# Antibody substitutions at a loop surface of RBM26

The binder covers a patch of human RNA-binding protein 26 (RBM26) made mostly of loops, where charged and polar side chains lie alongside an aromatic ring.

Target sequence: TKLELRKVPPELNNISKLNEHFSRFGTLVNLQVAYNGDPEGALIQFATYEEAKKAISSTEAVLNNRFIKVYWHRE

The binder is an antibody Fv, with its heavy chain (HC) and light chain (LC) each numbered sequentially.

Starting design: VH: QVQLQESGAGLVKPSETLSLTCGVAGGSFSGYYWSWIRQPPGKGLEWIGEIYHSGSTNYNPSLKSRVTISVDTSKSQFSLKLSSVTAADTAVYYCARLGYSYFPSWGYFDYWGQGTLVTVSS VL: DIQMTQSPSILSASVGDRVTITCRASQSIDSWLAWYQQKPGKAPTLVIYDASSLESGVPSRFSGTESGTEFTLTISSLQPDDFATYYCQQYDSYPLTFGQGTKLEIK

The predicted pose of the binder on its target:
Amino acid sequence: TKLELRKVPPELNNISKLNEHFSRFGTLVNLQVAYNGDPEGALIQFATYEEAKKAISSTEAVLNNRFIKVYWHRE
Amino acid sequence: QVQLQESGAGLVKPSETLSLTCGVAGGSFSGYYWSWIRQPPGKGLEWIGEIYHSGSTNYNPSLKSRVTISVDTSKSQFSLKLSSVTAADTAVYYCARLGYSYFPSWGYFDYWGQGTLVTVSS
Amino acid sequence: DIQMTQSPSILSASVGDRVTITCRASQSIDSWLAWYQQKPGKAPTLVIYDASSLESGVPSRFSGTESGTEFTLTISSLQPDDFATYYCQQYDSYPLTFGQGTKLEIK
Repeated sequence: TKLELRKVPPELNNISKLNEHFSRFGTLVNLQVAYNGDPEGALIQFATYEEAKKAISSTEAVLNNRFIKVYWHRE
Repeated sequence: QVQLQESGAGLVKPSETLSLTCGVAGGSFSGYYWSWIRQPPGKGLEWIGEIYHSGSTNYNPSLKSRVTISVDTSKSQFSLKLSSVTAADTAVYYCARLGYSYFPSWGYFDYWGQGTLVTVSS
Repeated sequence: DIQMTQSPSILSASVGDRVTITCRASQSIDSWLAWYQQKPGKAPTLVIYDASSLESGVPSRFSGTESGTEFTLTISSLQPDDFATYYCQQYDSYPLTFGQGTKLEIK
């Protein structure tokens, strides 16, 4: 249910921007910016697997920046 | 196979607006990014900007104040306007499609138009 | 902006030679680099993508390698059709940037 973002430009790596984009795919239950000490990293957690799967499968560029990378988070 | 064709005036006066259109045939227009790239005679390549079929744009910061890229999905066309041109804007202008690789990289140009020379001269 | 610096600017070589062209990025770009070939009066054509992957239809004498921020295009046995200008291009971040080009000329 968790997705990890990398290479998010720091000026876009904030709660408001990420919530605006990802809430289209489902209910967000956790959202962390600058994840794991990386100013370009973020963690996005959805309420369900299907919502997370919809988000990672989307071809729409995150925050209009197609170089932002989205991965399944590994614990 | 996808084919791209640039069209527009080849001569533009200084301070006026350069305007080009790229027609796309032989493939899907939706779901791709479309770009303009230019090459001054005898020089290298410069990325101008891109547009997604939905209308979202990204521009080279060096040109952003003068560039507008737009799309008409019903005609499978996208266009470039570059305002306030000078002799430095004389170049061959290419339209191109961004290729999609299997792993998350979205940045090389797999199809190019043949290019059109635009000369800025009084 | 990520600056891409190619060397050499001009390379003179004979048919049958093994040639290498290098491209250095001003910062890490992972493997997000493409090589293009351009002949006079023509649009560039893709040769290598993702640093080392050969585009469909490109002869196997072309190869790409990377080491840190340095990327190399190699032609193992130069053919007459290979005389052209070669450009690298990074796609790790905006803006997309190209190297200044390497002209490969017949000796």

Every structure and every effect on binding here is a computer prediction, not a measurement. Each design is built on the best so far, called the parent, and compared with it.

## Design 1: HC Ser54 to Arg, LC Asp30 to Ser

By the model's reckoning, this variant is a slightly stronger binder than the starting design. The substitutions, in CDR-H2 and CDR-L1 respectively, both make the binder more positive. Neither version has a reliable placement on the target, so contacts cannot explain the gain. Both substitutions carry forward.

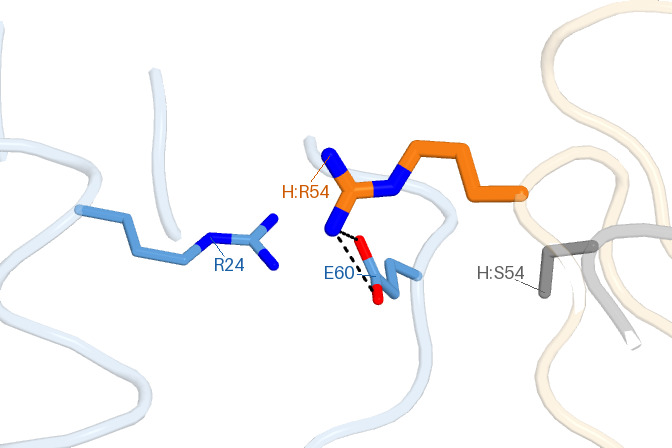
HC Ser54 to Arg, with the old side chain gray, the new one orange, and target Arg24 and Glu60 blue. The close-ups each come from a single predicted structure, whose polar contacts are dashed; the text goes by what most predictions agree on, which may be fewer bonds.

## Design 2: HC His53 to Arg, HC Arg54 to Ser

This variant's engagement with the target likely fades a little. The arginine effectively moves one place along CDR-H2, displacing a histidine. The binding geometry remains uncertain, but the result hints that net charge is not all that matters. The parent stays.

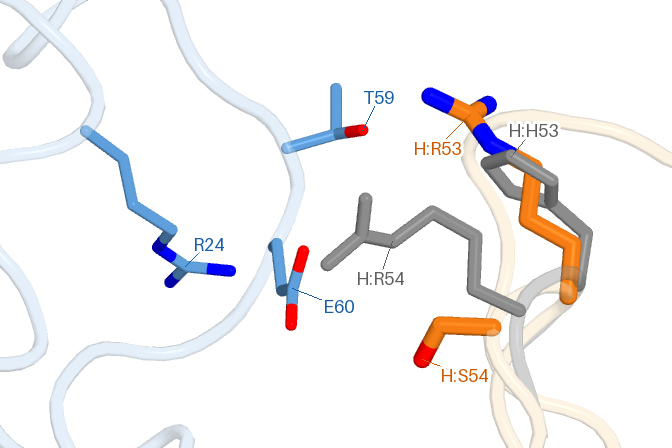
HC His53 to Arg and Arg54 to Ser, with target Arg24, Thr59 and Glu60.

## Design 3: HC Arg54 to Ser, HC Tyr108 to Ala, HC Tyr111 to Ile

Incorporating these substitutions is predicted to reduce affinity, and they are dropped. CDR-H3 loses two aromatic rings that might support its shape, but with no dependable pose and HC Arg54 also gone, the cause is unresolved.

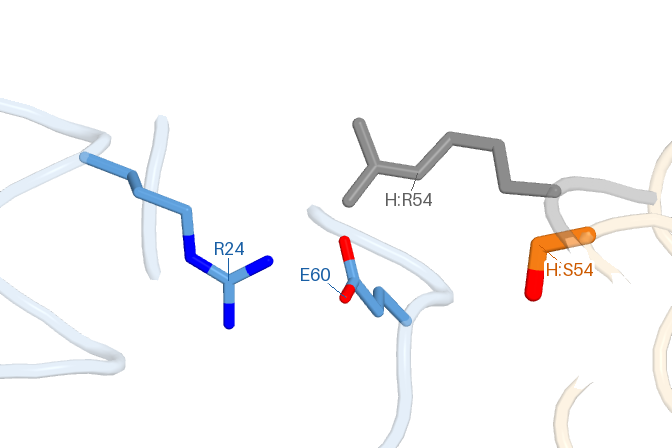
HC Arg54 to Ser, with target Arg24 and Glu60.

## Design 4: HC Arg54 to Ser, LC Gln27 to Arg

As a variant of the parent, this design is modelled as a slightly weaker binder and is set aside. An arginine in CDR-L1 apparently cannot stand in for the one in CDR-H2, though no trustworthy contacts show why.

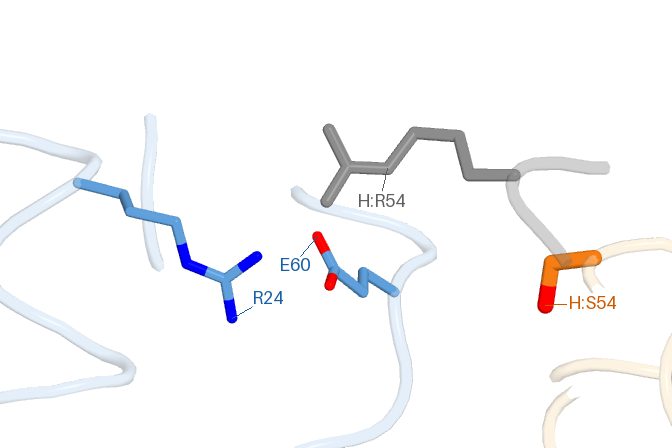
HC Arg54 to Ser, shown with target Arg24 and Glu60.

## Design 5: HC Arg54 to Ser, HC Phe103 to Leu

The model judges this variant a weaker binder, so the parent stands. Leucine keeps this CDR-H3 position hydrophobic but removes its ring. The ring may matter, although the pose is unsettled and the substitution is not tested alone.

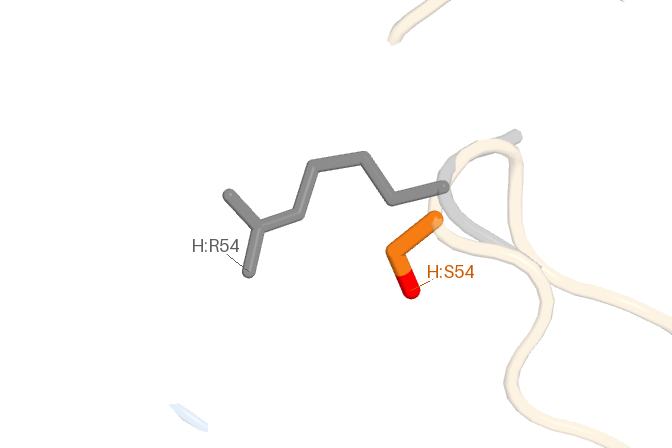
HC Arg54 to Ser, with the parent laid onto the new pose.

## Design 6: HC Arg54 to Ser, HC Leu98 to Asp, HC Gly99 to Ser

Engagement with the target likely remains steady. The start of CDR-H3 becomes more polar and gains a negative charge at no apparent net cost, suggesting that HC Leu98 is dispensable. Placement is still uncertain, and the parent is kept.

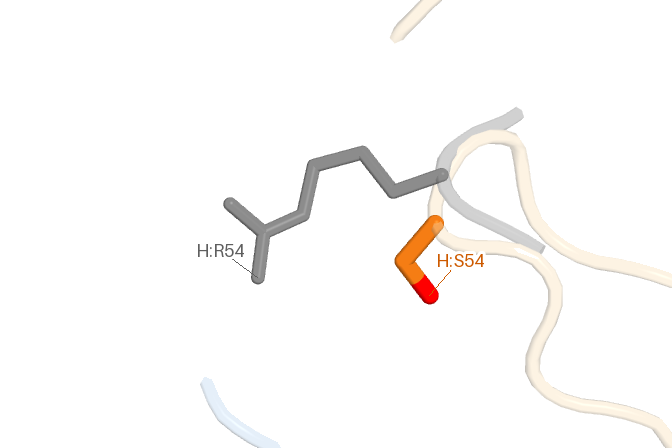
HC Arg54 to Ser, with the parent superimposed on the new pose.

## Design 7: HC Tyr100 to Phe, HC Phe103 to Tyr, LC Ser93 to Arg

Together, these substitutions are expected to boost affinity, and all three enter the new parent. A credible pose now emerges. LC Arg93, in CDR-L3, grazes target Lys7, Glu40 and Phe67, while neither altered CDR-H3 ring holds a consistent target contact. Attraction between the arginine and target Glu40 is plausible, but no single substitution can take the credit.

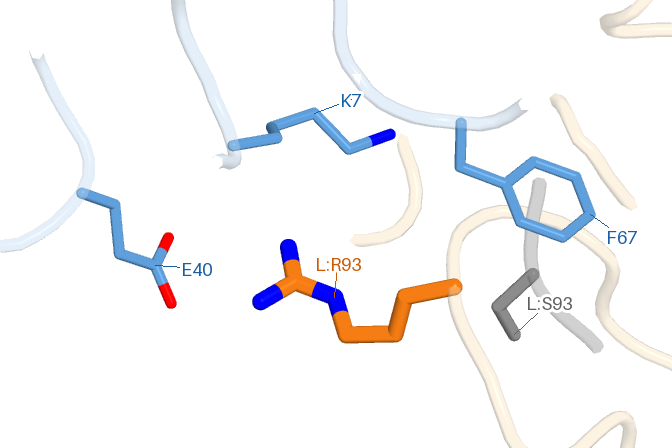
LC Ser93 to Arg, with target Lys7, Glu40 and Phe67.

## Design 8: HC Leu98 to Ser

The serine variant is predicted to be about as effective a binder as the parent, which stays. Leucine only brushes target Arg66, whereas serine hydrogen-bonds to it. HC Ser101 also gains a hydrogen bond to the target Thr59 backbone, and HC Tyr103 settles against target Lys69 and Val70. However, HC Pro104 loses its hold on target Arg66, and LC Asp92 its backbone hydrogen bond to target Lys7. Gains and losses seem to cancel.

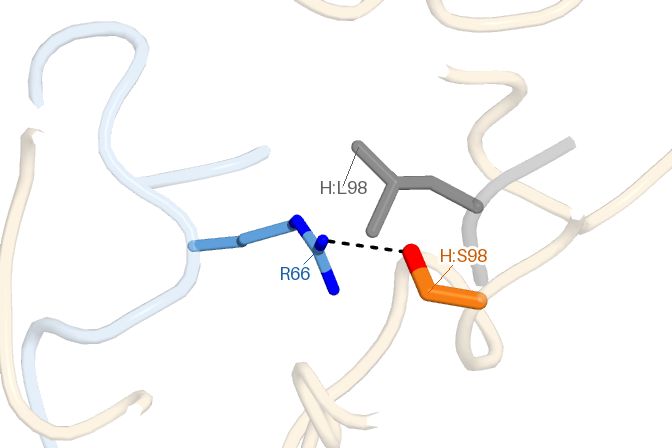
HC Leu98 to Ser, with target Arg66.

## Design 9: HC Tyr102 to Asp

By the model's estimate, the aspartate variant binds about as well as the parent. The CDR-H3 tyrosine rests against target Thr59, but aspartate finds no lasting partner, and HC Pro104 and Trp106 lose backbone hydrogen bonds to target Arg66. New contacts may compensate: HC Gly31 and Tyr33 hydrogen-bond to target Thr59 and Ala61 respectively, and HC Glu50 meets target Arg66. The substitution is not kept.

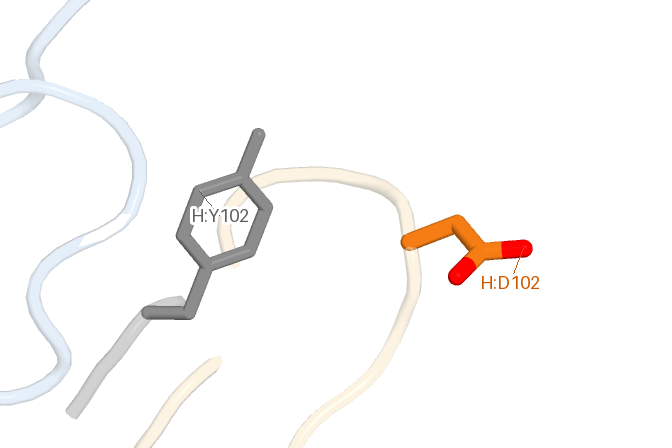
HC Tyr102 to Asp, with the parent laid onto the new pose.

## Design 10: HC Tyr102 to Lys

With lysine here, engagement likely fades, and the parent remains. The ring that lies against target Thr59 is gone, and the binder can no longer be placed reliably. Since aspartate also removes that ring and is tolerated, lysine's positive charge or length is the likelier problem.

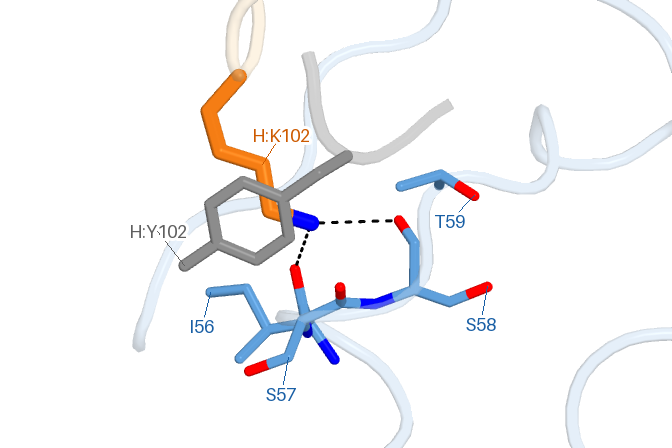
HC Tyr102 to Lys, with target Ile56, Ser57, Ser58 and Thr59, and the parent overlaid on the new pose.

## Design 11: LC Tyr94 to Trp

Incorporating tryptophan is predicted to leave affinity about the same. Either CDR-L3 ring lies against target Asn65 and Phe67, but tyrosine's hydrogen bond to target Arg66 is lost. The pose shifts, bringing HC Gly31 to target Thr59 and HC Tyr52 to target Glu60. Meanwhile HC Thr57 and Asn58 release target Asn64, and HC Tyr102 leaves target Thr59. This looks like an even trade, and the parent stays.

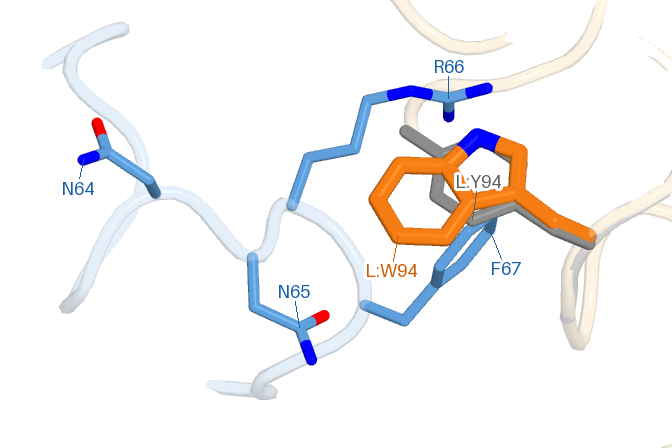
LC Tyr94 to Trp, with target Asn64, Asn65, Arg66 and Phe67, and the parent overlaid on the new pose.

## Design 12: HC Leu98 to Gly, HC Phe100 to Tyr

This variant is computed to be a stronger binder and becomes the parent. Leucine's glancing contact with target Arg66 gives way to a hydrogen bond from the glycine backbone, although HC Pro104 and LC Tyr94 lose their bonds to that arginine. Removing the side chain may let the arginine approach the main chain. Neither ring at HC position 100 contacts the target consistently, but the restored tyrosine could help indirectly, so the gain belongs to the pair.

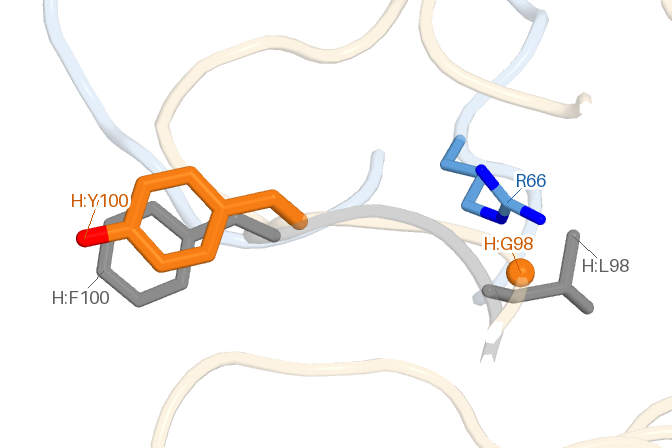
HC Leu98 to Gly and Phe100 to Tyr, with target Arg66.

## Design 13: HC Thr57 to Tyr

The model rates the tyrosine variant about as good a binder as the parent, which is retained. Both residues hydrogen-bond to target Asn64 through the CDR-H2 backbone, which probably explains why the side chain matters little.

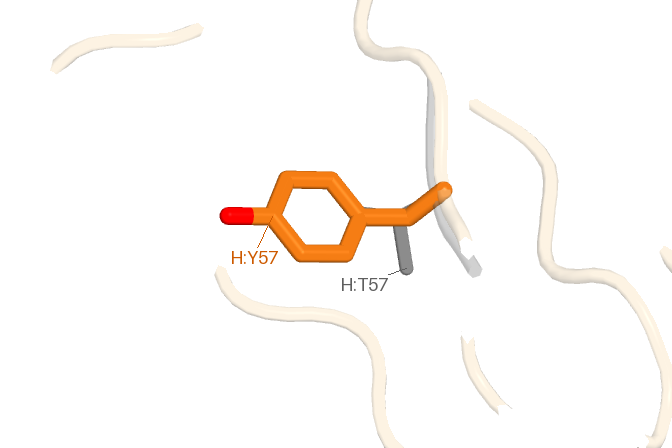
Close-up of HC Thr57 to Tyr.

## Design 14: HC Arg54 to Ser, HC Gly98 to Leu, HC Tyr103 to Phe

Engagement likely weakens with these reversions, and they are discarded. Leucine again merely skims target Arg66, without glycine's backbone hydrogen bond. HC positions 54 and 103 lack persistent target contacts before and after. This points toward position 98, though it does not isolate it.

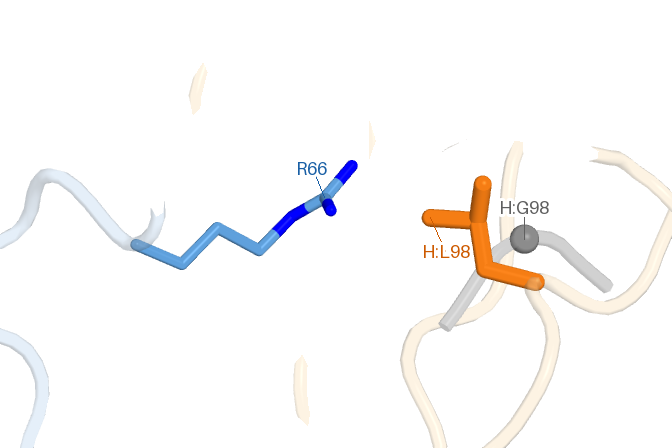
HC Gly98 to Leu, with target Arg66.

## What RBM26 wants from a binder

Design 12 is the best overall: VH: QVQLQESGAGLVKPSETLSLTCGVAGGSFSGYYWSWIRQPPGKGLEWIGEIYHRGSTNYNPSLKSRVTISVDTSKSQFSLKLSSVTAADTAVYYCARGGYSYYPSWGYFDYWGQGTLVTVSS VL: DIQMTQSPSILSASVGDRVTITCRASQSISSWLAWYQQKPGKAPTLVIYDASSLESGVPSRFSGTESGTEFTLTISSLQPDDFATYYCQQYDRYPLTFGQGTKLEIK

It carries HC Ser54 to Arg, Leu98 to Gly and Phe103 to Tyr, plus LC Asp30 to Ser and Ser93 to Arg. It is predicted to bind far better than the starting design, although its modelled interface is still weak.

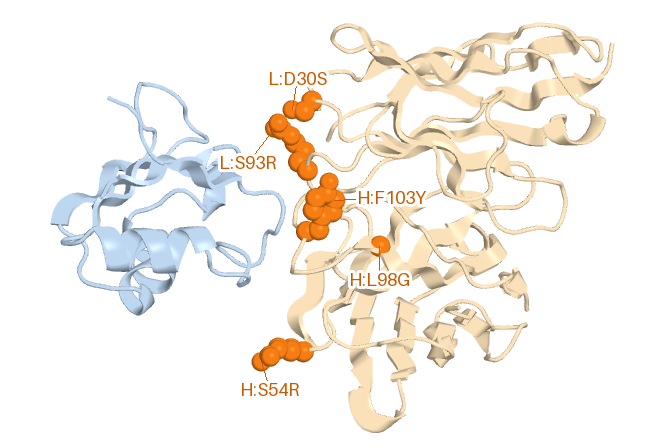
The final complex, with the target pale blue, the binder pale orange and side chains that differ from the start as orange spheres.

The predictions favor surrounding target Arg66 with an acid for a salt bridge (HC Glu50), an aromatic ring (HC Tyr33) and backbone hydrogen bonds (HC Gly98 and Trp106). Target Asn64 takes hydrogen bonds from the small polar HC Ser56 and Asn58 and from the HC Thr57 backbone. The light chain supplies complementary charges, pairing LC Asp92 with target Lys7 and LC Arg93 with target Glu40. It also covers target Phe67 with aromatic LC Tyr94 and aliphatic LC Leu96.

Tyrosine at HC 57, aspartate at HC 102 and tryptophan at LC 94 appear tolerated but bring no gain. The predictions argue against lysine at HC 102 and, less certainly because other substitutions accompany them, against leucine at HC 98 or 103 and the loss of HC Tyr108 and Tyr111.